Mutational analysis of an antibody Fv designed against mRNA interferase RelE/StbE

The target was the mRNA interferase RelE/StbE from Actinomycetes.

Target sequence: MTYEIIWEPRATNAALRFLKDDPVGLSAVYETVDTLAAEPRPANSIPYGSDDVLRLHIGDYRILYLIDDDVIRILVTHLGRVT

Starting Fv, with heavy chain (HC) and light chain (LC) each numbered sequentially: VH: EVQLVQSGAEVKKPGESLKISCKGSGYKSTPLAVGWVRQMPGKGLEWMGIIIAGISYIRYSPSFQGQVTISADKSITTAYLQWSSLKASDTAMYYCARKVEGPDGPELHWGQGTLVTVSS VL: DIVMTQTPLSSPVTLGQPASISCRSSQSVVDSKGRNWLYWLQQRPGQPPRLLIYEASKRASGVPDRFSGSGAGTDFTLKISRVEAEDVGVYYCMQDLDFTWTFGGGTKVEIK

All structures and binding outcomes reported here were computed, not measured.

LC F99Y, in CDR-L3, likely made a better binder than the starting design. The phenylalanine had rested against the target's helical residues L16, L19 and K20. Tyrosine stayed against L16 and K20 and added a hydrogen bond to the L16 backbone, suggesting that its hydroxyl anchored a ring already suited to the site. This variant became the incumbent, the design on which further mutations were made.

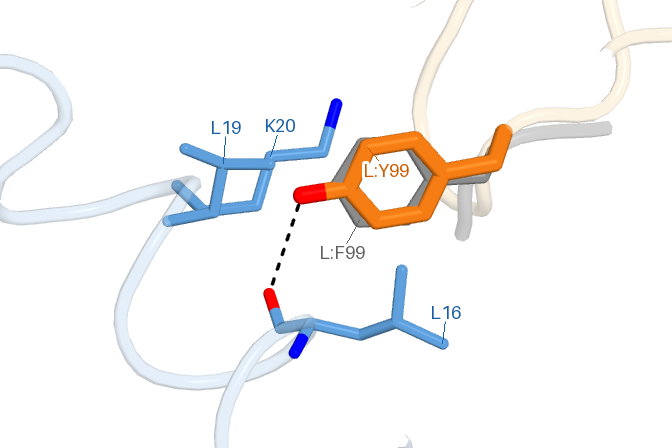
LC F99Y beside target L16, L19 and K20, with the old side chain in gray, the new one in orange and target residues in blue. In every panel, a dashed line is a polar contact in that particular model; the description keeps to bonds found in a majority of the models.

The HC S56N variant, altered in CDR-H2, was predicted to perform worse than the incumbent and was dropped. Both serine and asparagine lay against target W7 and hydrogen-bonded to its backbone, so the contacts did not explain the decline.

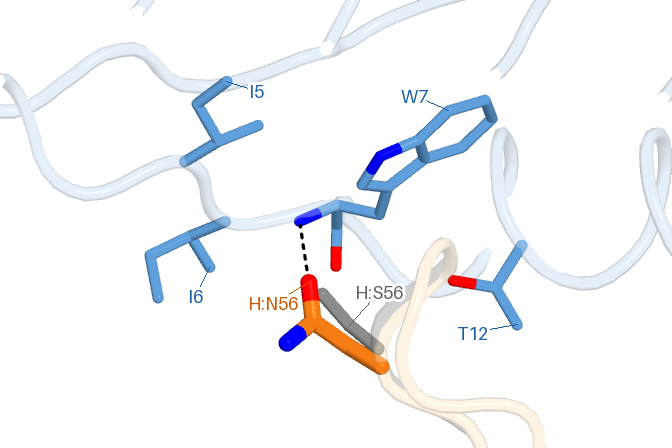
HC S56N with target I5, I6, W7 and T12.

Combining HC G54N and HC Y57W in CDR-H2 sharply lowered predicted affinity. Tryptophan kept the tyrosine's contacts with target T12 and L16. Asparagine reached target Y30 and hydrogen-bonded to D34, but gave up the glycine's backbone bond to target W7. HC S56 also lost its bond to W7, and HC I55 lost its bond to target T12 and its contact with A15. The loop appeared to have been unseated, although neither mutation could be blamed individually. Both were discarded.

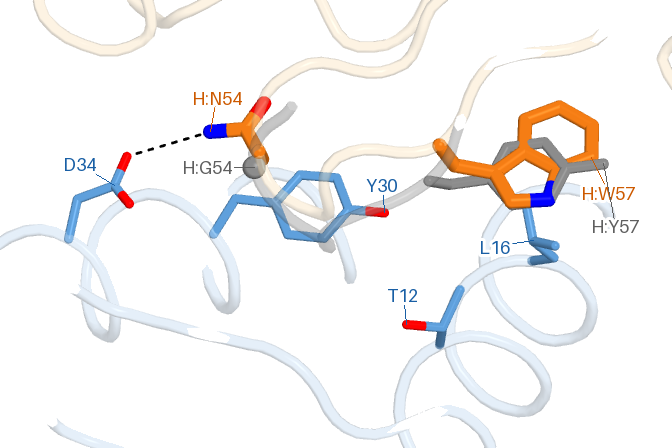
HC G54N and HC Y57W with target T12, L16, Y30 and D34.

With HC G54R and LC K33N included, the binder was expected to fall far short of the incumbent, and neither was kept. The glycine had formed a backbone hydrogen bond to target W7, and the CDR-L1 lysine a salt bridge to target D21. The variant could not be placed reliably on the target, so crowding by arginine and loss of the charge pair remained only possible causes.

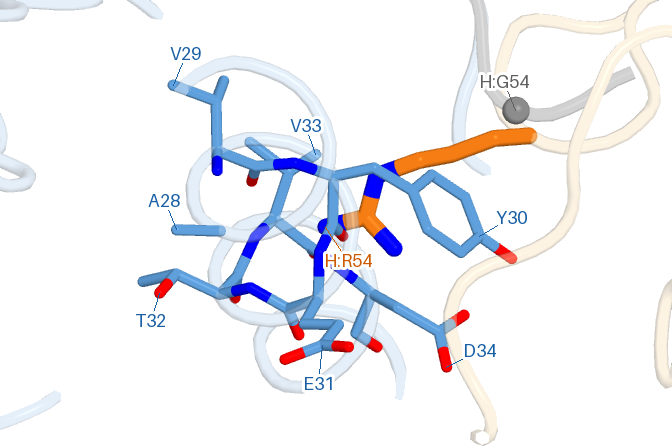
HC G54R, laid onto the earlier design's pose, with target residues A28 through D34.

LC D96M, in CDR-L3, likely gave a poorer binder and was set aside. The aspartate had hydrogen-bonded through its backbone to target K20, whereas methionine made no lasting contact. Neighboring LC L97 also lost its bond to K20. A new salt bridge from LC D98 to K20, and relief of the like-charge approach between LC D31 and target D21, apparently did not compensate.

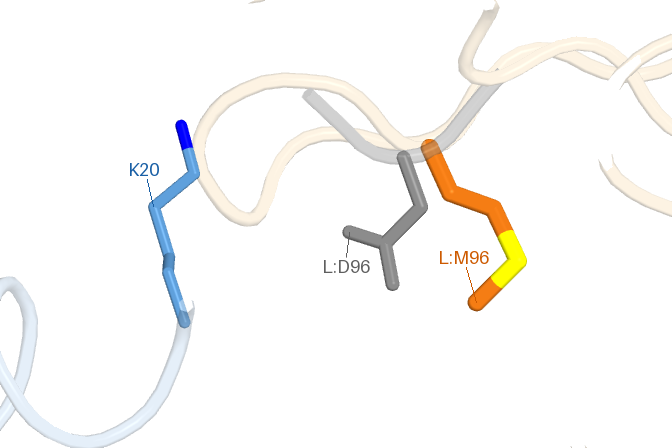
LC D96M with target K20.

The variant carrying HC K99W and LC L97W performed worse than the incumbent in the prediction and was not retained. In CDR-H3, replacing the lysine removed a positive charge near target K20, but the tryptophan found no stable partner. In CDR-L3, the other tryptophan only grazed K20, where leucine had made a backbone hydrogen bond. HC P31 also lost contact with target S27. The added bulk seemed to cost interactions without supplying useful packing.

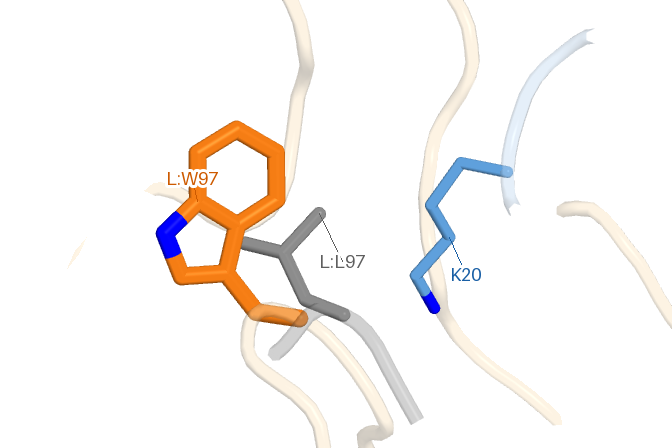
LC L97W with target K20.

Together, HC S29D and HC I55W greatly reduced computed affinity, and the incumbent stood. The CDR-H1 serine had only brushed target Y30 and E31, while aspartate placed a negative charge against E31. The isoleucine had fitted among target W7, T12, A15 and L16. Tryptophan kept the backbone bond to T12 but exchanged packing against T12 and L16 for L26 and Y30, and framework residue HC I76 lost its contact with Y30. Charge repulsion, an oversized ring or both could have been responsible.

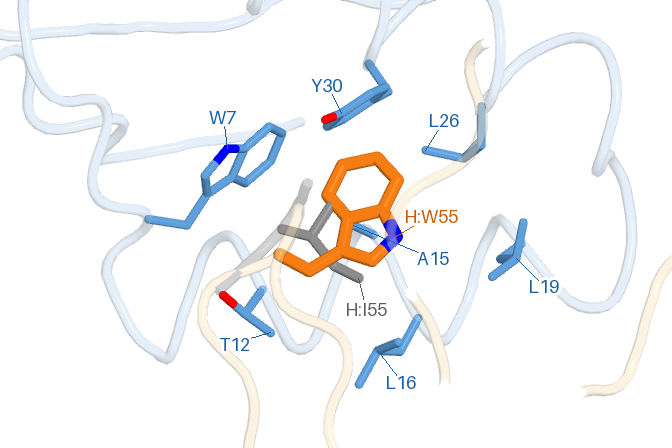
HC I55W with target W7, T12, A15, L16, L19, L26 and Y30.

With HC P31I and HC E101F in place, the Fv was expected to outbind the incumbent. In CDR-H1, isoleucine kept the proline's contacts with target S27 and Y30 and extended to L19 and L26. In CDR-H3, phenylalanine kept the glutamate's contact with target P23 and also reached L19. HC T30 gained contacts with target Y30 and E31, while LC D96 lost its bond to target K20. Fuller coverage of the hydrophobic helical surface plausibly explained the gain, though the two contributions were not separated. Both mutations were carried forward.

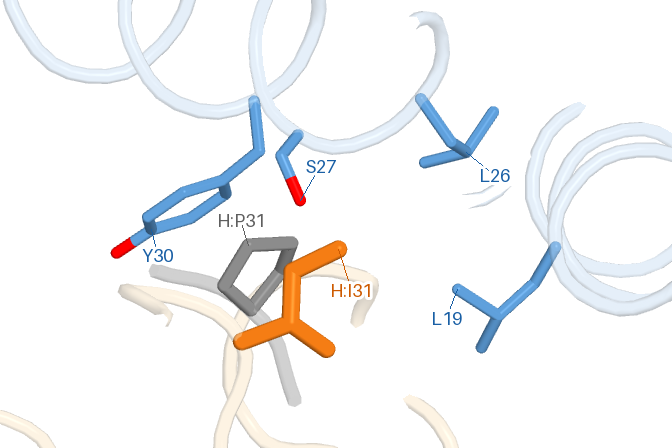
HC P31I with target L19, L26, S27 and Y30.

HC I55T likely produced a far poorer binder than the new incumbent and was rejected. Isoleucine had contacted target W7, T12, A15 and L16 and made a backbone bond to T12, but threonine touched only Y30. The bond from HC G54 to target W7 also disappeared, as did the HC T30 contacts. The smaller, more polar side chain probably could not fill the hydrophobic site that held CDR-H2 in place.

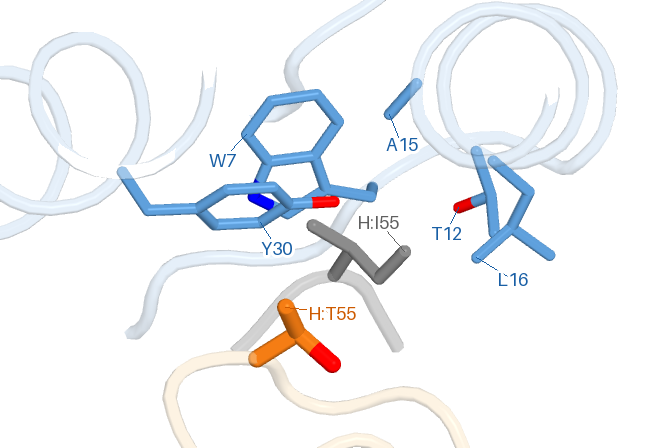
HC I55T with target W7, T12, A15, L16 and Y30.

HC S56N, retested on this incumbent, was again predicted to perform worse and was left out. Packing against target W7 and the hydrogen bond to its backbone both persisted, leaving the preference for serine unexplained.

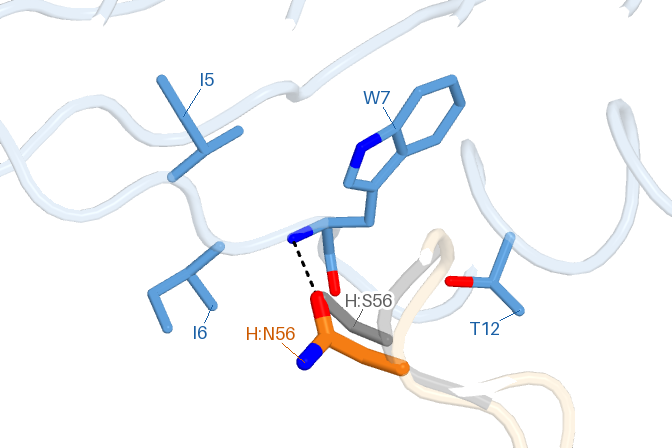
HC S56N with target residues I5, I6, W7 and T12.

Pairing HC I52T with LC R35N lowered predicted affinity steeply, and neither was adopted. The CDR-H2 isoleucine had made only marginal contact with target L16, whereas the CDR-L1 arginine had hydrogen-bonded to the target K20 backbone and formed a salt bridge with D21. No dependable model of the complex emerged. Loss of the long, charged arginine was a plausible cause, but a structural role for the isoleucine could not be excluded.

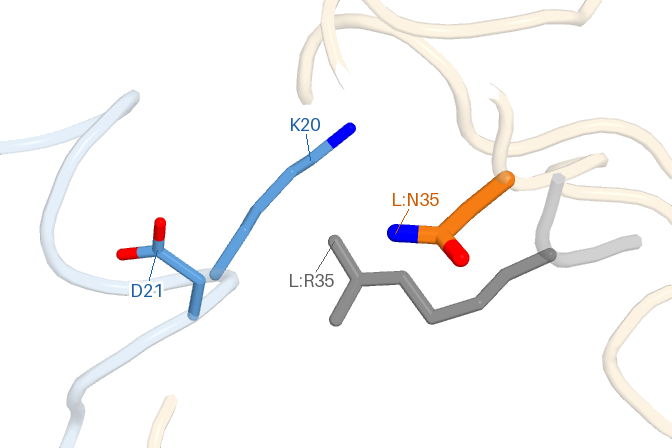
LC R35N with target K20 and D21.

Carrying HC T30G and HC G54A, the binder was expected to surpass the incumbent. Glycine gave up the threonine's contacts with target Y30 and E31 and only skimmed S27. Alanine preserved the backbone bond to target W7 and added packing against Y30. HC P103 also met target V24, and LC D96 regained its bond to target K20. A methyl group may have been small enough to reach Y30 without disturbing the loop, although the gain belonged to the pair. This variant became the incumbent.

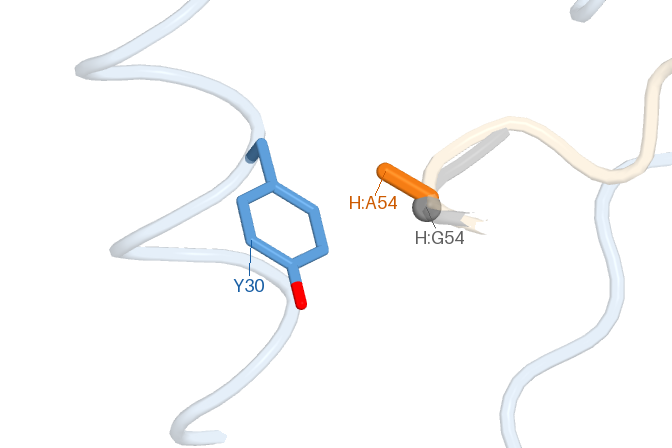
HC G54A with target Y30.

HC A54F likely made a weaker binder, so alanine stayed. Phenylalanine retained both the backbone bond to target W7 and the contact with Y30. The contacts thus offered no explanation, though limited room would be consistent with the earlier variants bearing asparagine or arginine here.

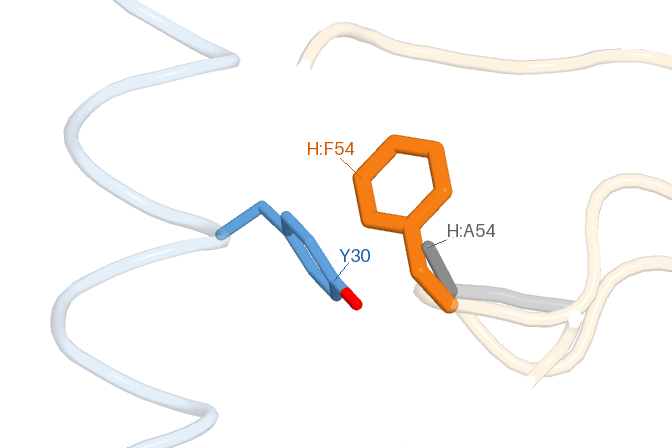
HC A54F with target Y30.

The variant with HC A54G and LC Y99F, which restored two starting residues, was modelled as performing worse than the incumbent. Glycine lost the packing against target Y30, and phenylalanine lost the hydrogen bond to the target L16 backbone. HC I31 no longer lay against target S27, nor HC I55 against T12, and LC D96 lost its bond to target K20. The result agreed with the earlier gains involving these positions, and neither reversion was kept.

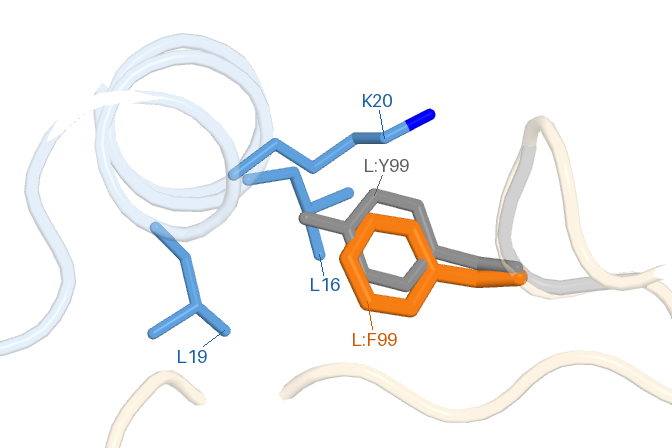
LC Y99F with target L16, L19 and K20.

HC L32Q with HC Y57F left predicted affinity about unchanged, and the incumbent was retained. Neither leucine nor glutamine at the CDR-H1 position engaged the target consistently. Phenylalanine lay against target T12 and L16 as tyrosine had, suggesting that the ring mattered more than the hydroxyl at this site.

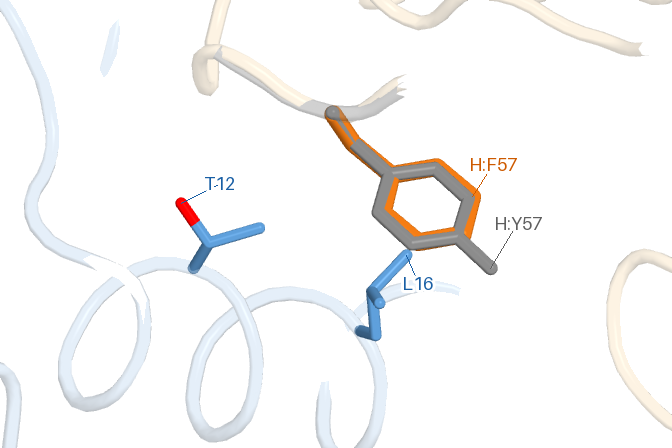
HC Y57F with target T12 and L16.

With LC K33N alone, the binder was expected to track the incumbent closely, and the mutation was not taken up. In this background the lysine touched target D21 without a salt bridge, and asparagine substituted a hydrogen bond to the same residue. This tolerance pointed to HC G54R as the likelier cause of the earlier paired loss, although the backgrounds differed.

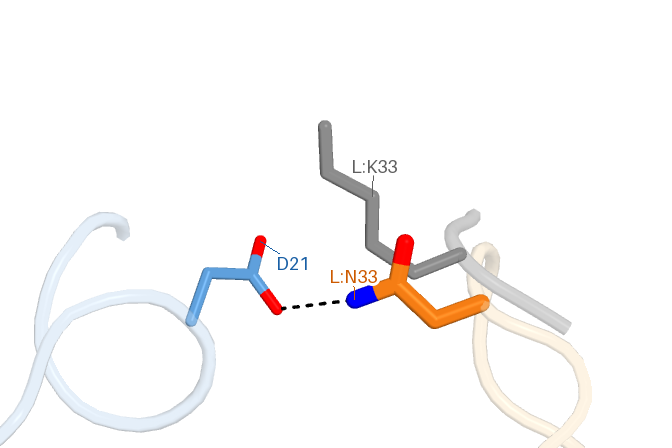
LC K33N with target D21.

The best design overall carried HC T30G, HC P31I, HC G54A, HC E101F and LC F99Y. It was predicted to bind far better than the starting Fv, and its interface was modelled with confidence.

Final sequence: VH: EVQLVQSGAEVKKPGESLKISCKGSGYKSGILAVGWVRQMPGKGLEWMGIIIAAISYIRYSPSFQGQVTISADKSITTAYLQWSSLKASDTAMYYCARKVFGPDGPELHWGQGTLVTVSS VL: DIVMTQTPLSSPVTLGQPASISCRSSQSVVDSKGRNWLYWLQQRPGQPPRLLIYEASKRASGVPDRFSGSGAGTDFTLKISRVEAEDVGVYYCMQDLDYTWTFGGGTKVEIK

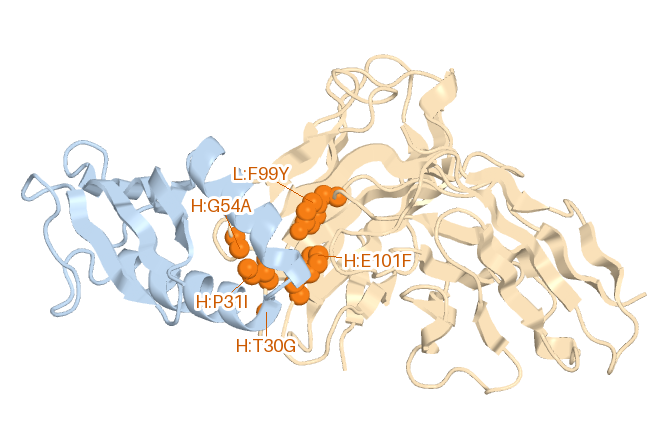
The final complex, with the target in pale blue, the binder in pale orange and side chains that differ from the start as orange spheres.

Overall, the predictions favored hydrophobic coverage of the target's helices, held in place by backbone hydrogen bonds. In CDR-H2, this meant isoleucine at HC 55 against target W7, T12, A15 and L16, flanked by a small alanine at HC 54 and serine at HC 56, both bonded to W7. Either tyrosine or phenylalanine served at HC 57. Isoleucine at HC 31 and phenylalanine at HC 101 were favored together around target L19, and glycine at HC 30 was favored alongside the alanine. On the light chain, the preferred arrangement had tyrosine at LC 99 bonding to the target L16 backbone, the LC 96 and LC 97 backbones engaging target K20, and arginine at LC 35 pairing with target D21.

The predictions disfavored a bulky residue at HC 54, threonine at HC 55, asparagine at HC 56 and methionine at LC 96. On the less direct evidence of paired mutations, they also argued against tryptophan at HC 55 or LC 97, an acidic residue beside target E31, and removal of the LC 35 arginine.